Biochemist: The target is UPF0235 protein ENP96_06665, a bacterial protein, and the binder is an antibody Fv. Each chain is numbered from its first residue.
Target sequence: MAPRVPQSRSETIRLAIRVQPGAAKNEVTGYHGDALKVRLRARAQEGAANDALLRFLAELFRLPRSAIEILHGHASRDKLIAIHTQDPERVLETLQRLLPESQPLRVAPAARPPKP
Starting heavy and light chains: VH: EVKLVESGGGLVQPGGSLRLSCATSGFTIGDYHMAWVRQPPGKALEWLAFILNKGFGGTTDYSASVKGRFTISRDNSQSILYLQMNTLRAEDSATYYCARKEGIFSPIDYWGQGTLVTVSA VL: QVLMTQTPLSLPVSLGDQASISCRSSQSLLGALGNYNLEWYLQKPGQSPKLLIYKATNRASGVPDRFSGSGSGTDFTLKISRVEAEDLGVYYCFQGWELIGTFGGGTKLEIK

This is the structural model for those sequences.
Amino acid sequence: MAPRVPQSRSETIRLAIRVQPGAAKNEVTGYHGDALKVRLRARAQEGAANDALLRFLAELFRLPRSAIEILHGHASRDKLIAIHTQDPERVLETLQRLLPESQPLRVAPAARPPKP
Amino acid sequence: EVKLVESGGGLVQPGGSLRLSCATSGFTIGDYHMAWVRQPPGKALEWLAFILNKGFGGTTDYSASVKGRFTISRDNSQSILYLQMNTLRAEDSATYYCARKEGIFSPIDYWGQGTLVTVSA
Amino acid sequence: QVLMTQTPLSLPVSLGDQASISCRSSQSLLGALGNYNLEWYLQKPGQSPKLLIYKATNRASGVPDRFSGSGSGTDFTLKISRVEAEDLGVYYCFQGWELIGTFGGGTKLEIK
């Protein structure tokens, strides 16, 4: 039996998303409740919208498409997404940079850990 | 005024079944996520089951302790949340609370008063 | 599966004392929007639980400002600046980071 070697930890970030299909471009536009609002060019058809969302998120986070998974809401505009990554801080920083100065829709900040 | 009222608790033998009801009022039940939480006498709270709002297709999920034995469901037209409990065990003895959440990552904003289930030979 | 460890299990105080309750999670509770998915609930004797604090630091409506939540990552604290008789009961932390969340074991705040 081969000796056990320490492995890089893969972590999961869970993200609630409200999808708006049929838009002019793919973009993160702000909040809808406690979820990110995402516009997609894809048609409102379930398979096309889901595929477009997964491709958009994979490109956005520079992850393989297999790292992005719809956990719930396959037939719904409201989706729960899992992002599997070995670098969760990079994903979170990307999301923070994409959240523009549309401050009234953001959840009030908790005490955040200082970035190293 | 938001209200959650549980009923259907009682004494049941091991291996038996019960169906708990949570009558809701003051909101449209299908617009919210709903949950069941239990508390054995003198012990900690345990999150058991979750049903997502209509926007998420009403999907359900369960803790490992009850998966396969308990079923959460709701009747949107009557505004009732259910917990069907099968194959009951002594460790299922608890007060059962119904709970409401606005969003997946939102806190529980309303709890019912609870209904007591006692599983005893 | 995220484990929640709450300390102390029992906290005897005199009225007017400051009280501090600790909650530690087995992994970070940082959410995608930069907040922490940690909540505090109070269960008074014979009652159902009530929300005190959400997103680690925000007081729920009607909660007095003597209650404050703090912490980050895996370590969180609930403080009561001046304990009153109405504050007695069992305090629970809760992680809402997963769909099936987890409560801490509880801290009983009681008068000595």
């Amino acid at each position: 039996m081969a000796p056990r070697v320490p492995q890089s930890r893969s972590e999961t970030i869970r993200l609630a998303i409200r999808v708006q299909p049929g838009a002019a471009k793919n973009e993160v536009t702000g909040y809808h409740g406690d979820a990110l609002k995402v516009r997609l060019r894809a048609r409102a058809q379930e398979g096309a919208a889901n595929d477009a969302l997964l491709r958009f998120l994979a490109e956005l986070f520079r992850l393989p498409r297999s790292a992005i998974e719809i956990l719930h809401g396959h037939a719904s505009r409201d989706k729960l997404i899992a992002i599997h990554t070995q670098d969760p801080e990079r994903v979170l920083e990307t999301l923070q940079r994409l959240l523009p100065e549309s401050q009234p829709l953001r959840v009030a900040p908790a005490a955040r850990p200082p970035k190293p | 005024e938001v209200k959650l009222v549980e009923s259907g608790g009682g004494l049941v033998q091991p291996g038996g079944s019960l169906r708990l009801s949570c009558a809701t009022s003051g909101f449209t039940i299908g617009d919210y996520h709903m949950a069941w939480v239990r508390q054995p006498p003198g012990k900690a709270l345990e999150w058991l089951a979750f049903i997502l709002n209509k926007g998420f297709g009403g999907t359900t999920d369960y803790s490992a302790s009850v998966k396969g034995r308990f079923t959460i469901s709701r009747d949107n037209s009557q505004s009732i949340l259910y917990l069907q409990m099968n194959t009951l065990r002594a460790e299922d003895s608890a007060t059962y609370y119904c709970a409401r959440k606005e969003g997946i990552f939102s806190p529980i904003d309303y709890w019912g008063q609870g209904t007591l289930v006692t599983v005893s030979a | 599966q995220v484990l929640m460890t709450q300390t102390p299990l029992s906290l005897p105080v005199s009225l007017g004392d400051q009280a501090s309750i600790s909650c530690r999670s087995s992994q970070s509770l940082l959410g995608a929007l930069g907040n922490y998915n940690l909540e505090w609930y109070l269960q008074k004797p014979g009652q159902s639980p009530k929300l005190l604090i959400y997103k680690a630091t925000n007081r729920a409506s009607g909660v007095p400002d003597r209650f404050s939540g703090s912490g980050s990552g895996t370590d969180f604290t609930l403080k009561i600046s001046r304990v009153e008789a109405e504050d007695l009961g069992v305090y629970y932390c809760f992680q809402g980071w997963e769909l099936i969340g987890t409560f801490g074991g509880g801290t009983k705040l009681e008068i000595k």
All structures and outcomes here are computed, not measured, so experiments could disagree with them.

Biochemist: The starting design is the first incumbent. The first round makes two swaps, heavy-chain T59E in CDR-H2 and light-chain T57I in CDR-L2. Which way do they shift affinity for the target?

Structural biologist: Upward, and by a large margin, in the predictions; T59E/T57I becomes the incumbent. Heavy-chain T59 only grazes target H72. E59 packs against H72, hydrogen-bonds to it, and also hydrogen-bonds to the backbone of target G73. Light-chain T57 lies near target P109, and I57 shows no lasting contact in this model. The visible gain is therefore at E59, probably because a longer, acidic side chain offers more to a polar patch, though the two swaps aren't tested apart.

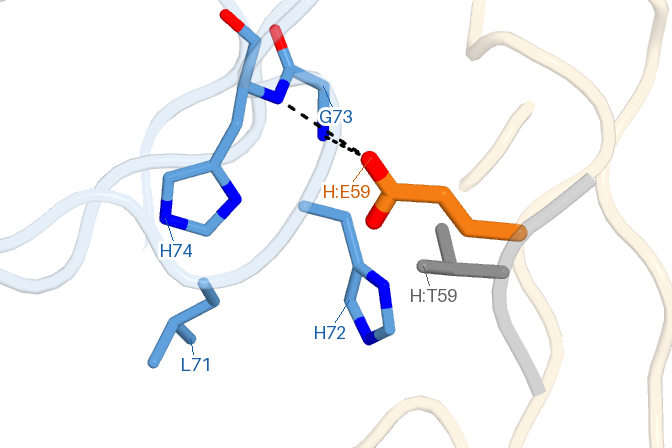
Heavy-chain T59E near target H72 and G73, with the old side chain in gray, the new one in orange and the target's residues in blue. The close-ups each come from a single predicted structure, whose polar contacts are dashed; some don't hold up in repeat predictions, and the text doesn't count them.

Biochemist: Next, on that incumbent, heavy-chain G55A in CDR-H2 with F105T in CDR-H3. Does this variant bind the target less well?

Structural biologist: Yes, far less well, by prediction, so the incumbent stays. G55 gives a backbone hydrogen bond to target S76, and F105 packs on target R14 and L80. The variant has no reliable modelled placement, so its new contacts can't be read. Threonine is smaller and less greasy than phenylalanine, which may cost packing at 105, but G55A could contribute too.

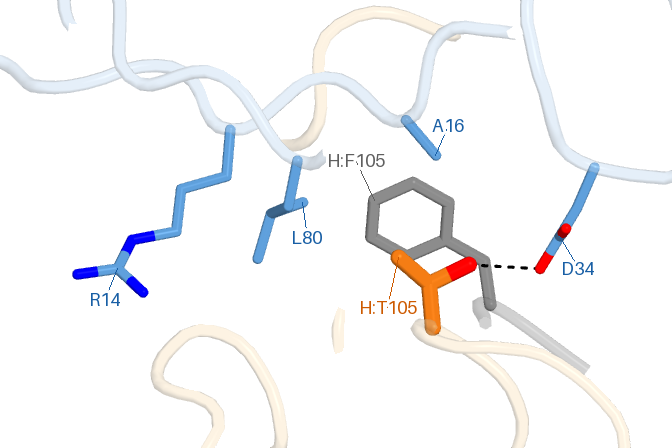
Heavy-chain F105T near target R14, A16, D34 and L80.

Biochemist: Now two CDR-H2 swaps, heavy-chain F56P and E59R. Do they leave binding unchanged?

Structural biologist: No, predicted binding goes down sharply, and the incumbent is kept. F56 lies across target H72, D78, K79 and L80, while E59 holds H72 and the G73 backbone. Proline lacks the aromatic ring, and arginine reverses the charge at 59. Either could plausibly hurt, but the model can't place this variant dependably, so the damage can't be divided.

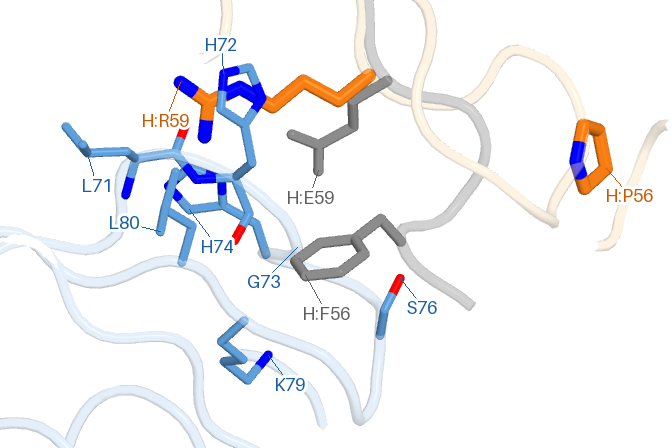
Heavy-chain F56P and E59R, laid onto the earlier design's pose, near target H72, G73, K79 and L80.

Biochemist: Heavy-chain I104N in CDR-H3 comes with light-chain L33V in CDR-L1. If you have time, could you tell me whether that makes a stronger partner than the incumbent?

Structural biologist: No, a much weaker one is expected; the incumbent holds. I104 packs on target L80, and L33 packs on target Y31 and D34. I104N puts a polar side chain where a greasy one meets a leucine, a likely penalty. L33V merely trims a hydrophobic residue. With the variant's pose uncertain, neither swap can be singled out.

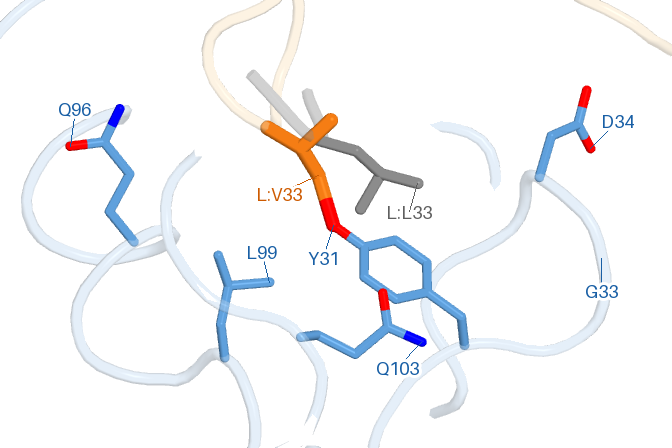
Light-chain L33V near target Y31, D34 and L99.

Biochemist: Two CDR-L1 swaps follow, light-chain L30I and G34L. Is binding to the target preserved?

Structural biologist: Yes, essentially preserved in the predictions, but with no gain the swaps are not carried forward. L30 packs on target L92, and I30 makes only slight contact there. G34 has no lasting contact, whereas L34 packs on target L92 and Q96. A plausible reading is that one hydrophobic contact replaces another.

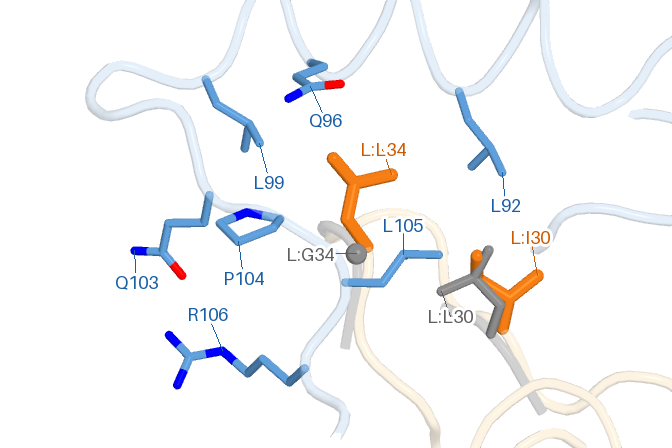
Light-chain L30I and G34L near target L92, Q96 and L105.

Biochemist: This round has three light-chain swaps, S28N and L33R in CDR-L1 and L99I in CDR-L3. Which way does affinity move?

Structural biologist: Upward, a plain improvement by prediction, so all three enter the incumbent. S28 touches nothing steadily, while N28 hydrogen-bonds to target E11. L33 packs on target Y31 and D34. R33 keeps Y31 and adds side-chain hydrogen bonds to the backbones of target G33 and V107, plus a backbone-to-backbone one with R106. I99 still packs on target H72 and L80. The binder also shifts, bringing light-chain L30 onto target I13. The added polar contacts may help, but the three swaps can't be ranked.

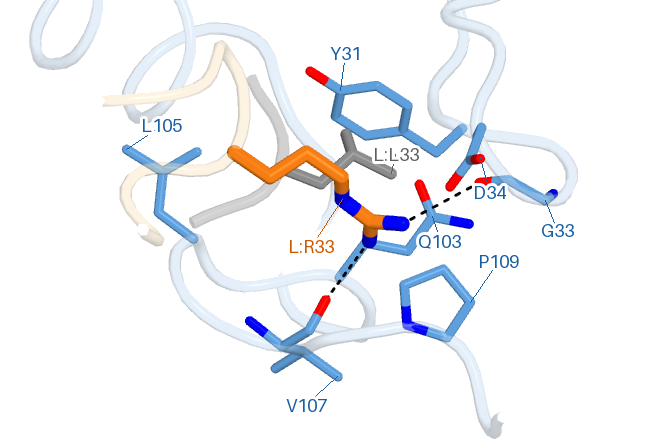
Light-chain L33R near target Y31, G33 and V107.

Biochemist: Light-chain G34I in CDR-L1, Y54L in the framework and S61M in CDR-L2 come together. Does this variant bind less well than the incumbent?

Structural biologist: Yes, less well in the predictions, and the incumbent stays. G34 barely meets target L92 and R106, and I34 packs on L92 and Q96. But Y54 packs on target A108 and A111, and L54 loses both. S61 has a faint contact with target P114 that M61 lacks, and after a shift light-chain L30 leaves I13. The losses probably outweigh what I34 gains.

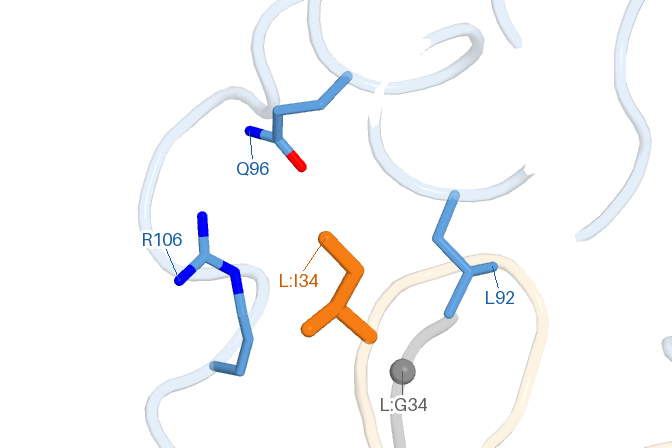
Light-chain G34I near target L92, Q96 and R106.

Biochemist: Back to the heavy chain, with F56K in CDR-H2 and F105H in CDR-H3. Is binding unchanged?

Structural biologist: No, it falls steeply by prediction; the incumbent is retained. F56 covers target H72, D78, K79 and L80. F105 packs on R14 and L80, and its backbone hydrogen-bonds to D34. Both swaps replace a greasy ring with something more polar, and lysine also brings positive charge near target K79. That may explain the drop, though the variant's modelled position is too unsure to show it.

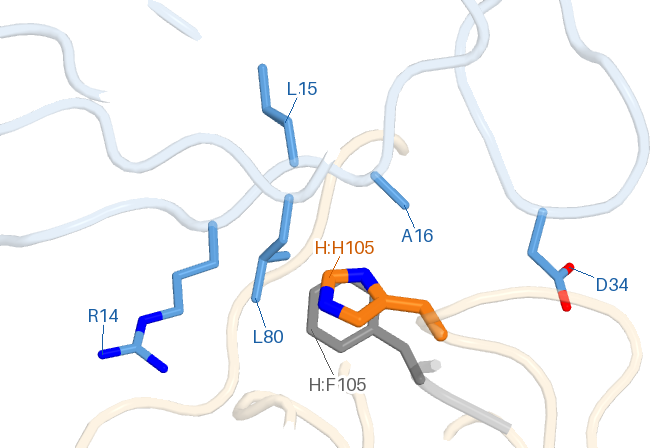
Heavy-chain F105H near target R14, A16, D34 and L80.

Biochemist: Two CDR-L1 swaps now, light-chain G31L and R33W. If you have time, could you say whether they give the target a stronger partner?

Structural biologist: Yes, a stronger one is predicted, and both swaps join the incumbent. G31 barely reaches target I13 and L92, while L31 packs on target R14. W33 gives up R33's hydrogen bonds to G33, V107 and R106, but packs on target L15, Y31, D34, L36, L95, L99 and L105 and hydrogen-bonds to D34's backbone. The binder resettles, with heavy-chain F105 reaching L15 and the backbones of light-chain A32 and W97 bonding to R14. Tryptophan's large, mostly hydrophobic ring system likely suits this greasy pocket, though L31 may share the credit.

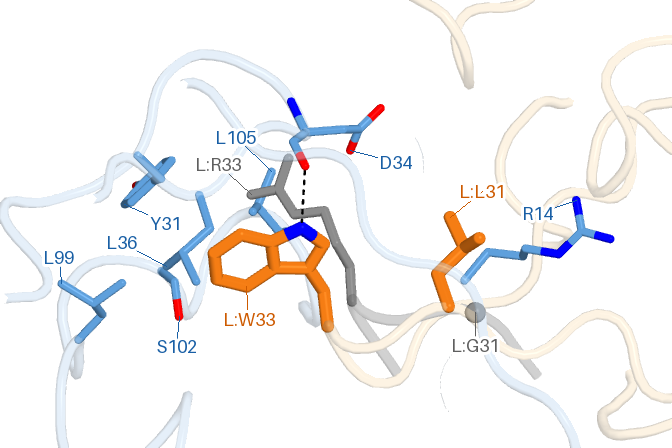
Light-chain G31L and R33W near target R14, Y31, L36 and L105.

Biochemist: Heavy-chain N53Q and E59Y, both in CDR-H2, join light-chain L31F in CDR-L1. Is binding preserved?

Structural biologist: No, it's greatly reduced in the predictions, so the incumbent stays. N53 only brushes target D78, E59 holds H72 and the G73 backbone, and L31 packs on R14. Y59 removes the acid, a possible cause. No trustworthy pose emerges, however, so the contacts don't settle which swap matters.

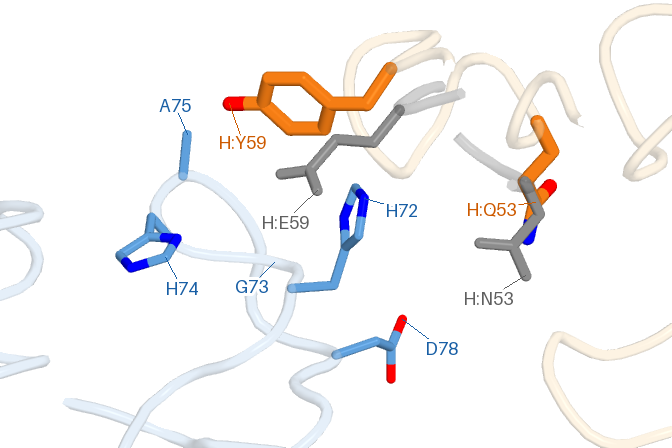
Heavy-chain N53Q and E59Y near target H72, G73 and D78.

Biochemist: Heavy-chain I104Y and F105Y in CDR-H3 come with light-chain I99V in CDR-L3. Which direction?

Structural biologist: Downward, and far, by prediction; the incumbent remains. I104 packs on target L80, F105 on R14, L15, A16, D34 and L80, and I99 on H72 and L80. The tyrosines add polar hydroxyls to a largely greasy area, which may be unwelcome. The variant can't be placed with confidence, so that stays a guess.

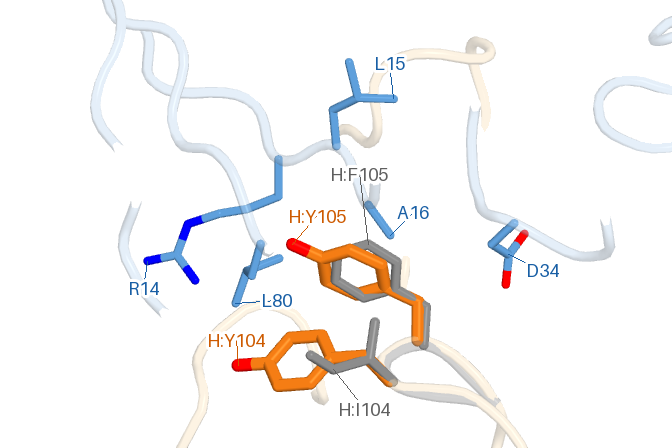
Heavy-chain I104Y and F105Y, laid onto the earlier design's pose, near target R14, L15, D34 and L80.

Biochemist: Heavy-chain E59Y returns, this time with light-chain W33N. Does it bind less well than the incumbent?

Structural biologist: Yes, far less well, the predictions say, and the incumbent is unchanged. Y59 still packs on target H72 but loses the hydrogen bonds to H72 and G73. N33 keeps Y31 and hydrogen-bonds to D34, yet gives up L15, L36, L95, L99 and L105. Heavy-chain L52 also comes off H72. A small polar residue probably can't fill the space tryptophan does, and the lost acid may add to the harm.

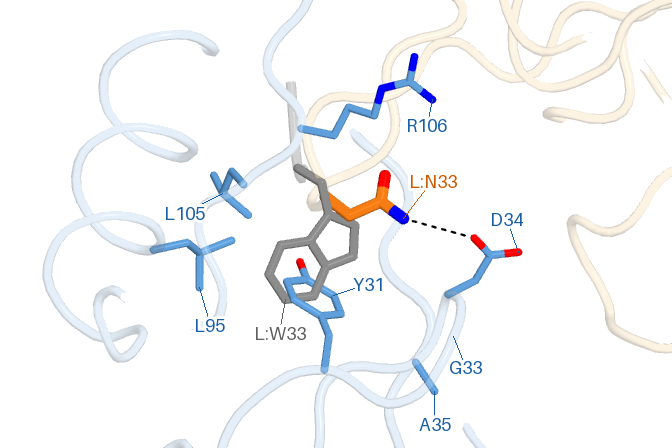
Light-chain W33N near target Y31, D34, L95 and L105.

Biochemist: Light-chain N35Q in CDR-L1 and K55H in CDR-L2 come next. Is binding left unchanged?

Structural biologist: No, it goes down in the predictions, and the incumbent holds. Position 35 makes only marginal contact either way, with target L105 before and P104 after. K55 forms a salt bridge with target D34, and H55 touches nothing steadily. In the shifted pose, light-chain L31 leaves R14 and W33 loses L36 and its D34 hydrogen bond. Losing the charge pair is a likely contributor.

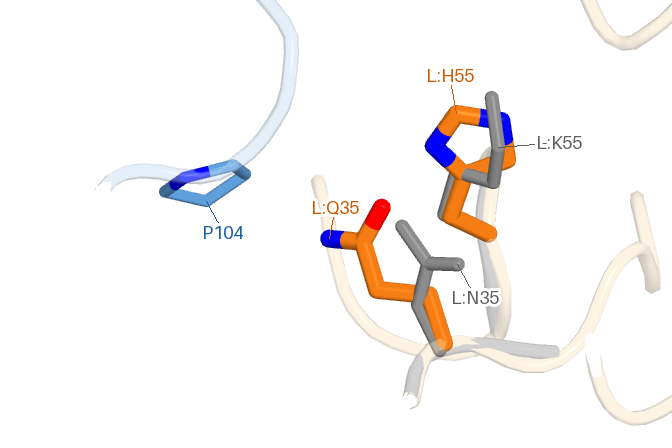
Light-chain N35Q and K55H, with the old binder laid onto the new pose, near target P104.

Biochemist: Heavy-chain L52Y and G55E, both in CDR-H2, come with light-chain K55R. If you have time, could you tell me whether this is a stronger partner?

Structural biologist: No, a far weaker one is predicted; the incumbent stays. Y52 still packs on target H72. Heavy-chain E55 gains a salt bridge with target R18 but sits close to D78, another acid. Light-chain R55 loses K55's salt bridge with D34 despite keeping the positive charge, and heavy-chain F56 comes away from H72 and L80. The gained ion pair probably doesn't repay those losses.

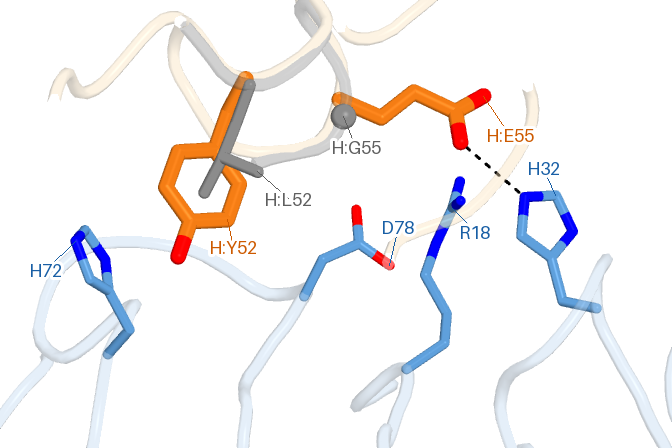
Heavy-chain L52Y and G55E, with the old binder laid onto the new pose, near target R18, H72 and D78.

Biochemist: Heavy-chain L52P in CDR-H2 is paired with light-chain L31Y in CDR-L1. Is binding preserved?

Structural biologist: No, it's heavily reduced by prediction, and the incumbent is kept. L52 packs on target H72 and L31 on R14. Proline is smaller and more rigid than leucine, which may disturb the loop, but the variant's pose is unclear and L31Y can't be cleared of blame.

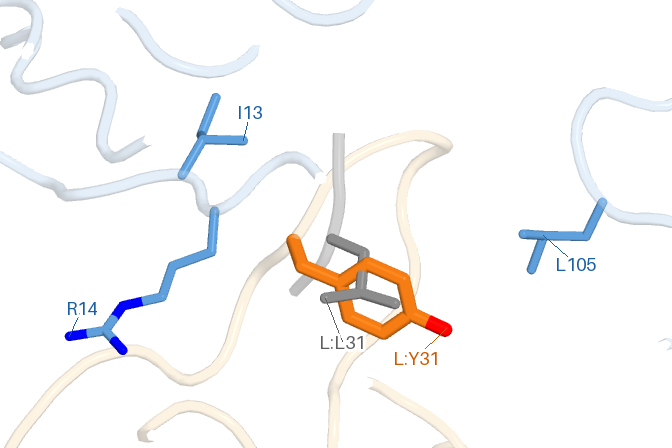
Light-chain L31Y near target I13, R14 and L105.

Biochemist: Which design stands at the end, then?

Structural biologist: The one from the G31L/R33W round, predicted to bind far better than the start. It carries heavy-chain T59E and light-chain S28N, G31L, L33W, T57I and L99I.
Best design, heavy and light chains: VH: EVKLVESGGGLVQPGGSLRLSCATSGFTIGDYHMAWVRQPPGKALEWLAFILNKGFGGETDYSASVKGRFTISRDNSQSILYLQMNTLRAEDSATYYCARKEGIFSPIDYWGQGTLVTVSA VL: QVLMTQTPLSLPVSLGDQASISCRSSQNLLLAWGNYNLEWYLQKPGQSPKLLIYKAINRASGVPDRFSGSGSGTDFTLKISRVEAEDLGVYYCFQGWEIIGTFGGGTKLEIK

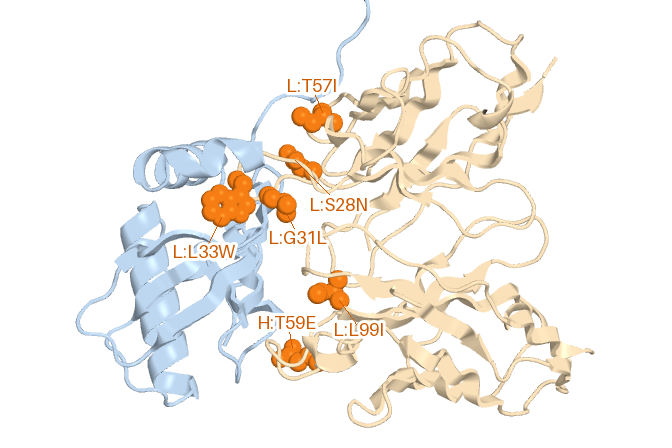
The whole final complex, with the target in pale blue, the binder in pale orange and the side chains that differ from the start as orange spheres.

Biochemist: What does this target want from a binder?

Structural biologist: The predictions favor a greasy core with a few well-placed polar contacts. On the heavy chain, keep hydrophobic side chains at L52, F56, I104 and F105, facing target H72, L80 and the R14–A16 strand. Every swap tried at those positions sits in a much weaker variant, though always alongside others. Keep an acid at 59 for H72 and G73; arginine and tyrosine both appear only in losing combinations.

On the light chain, position 33 favors a large aromatic such as W33 over the target's leucine-rich pocket. R33 also does well in its round, but N33 appears in a steep loss. K55 pairs with target D34, and neither histidine nor arginine keeps that contact. L31 suits R14, N28 reaches E11, and isoleucine at 99 keeps H72 and L80 covered, though none of these is tested alone.

Avoid polar or charged replacements in the greasy core, proline at heavy-chain 52 or 56, and new acids near target D78. Those cautions rest on combined swaps, so single changes would be the fairest next test.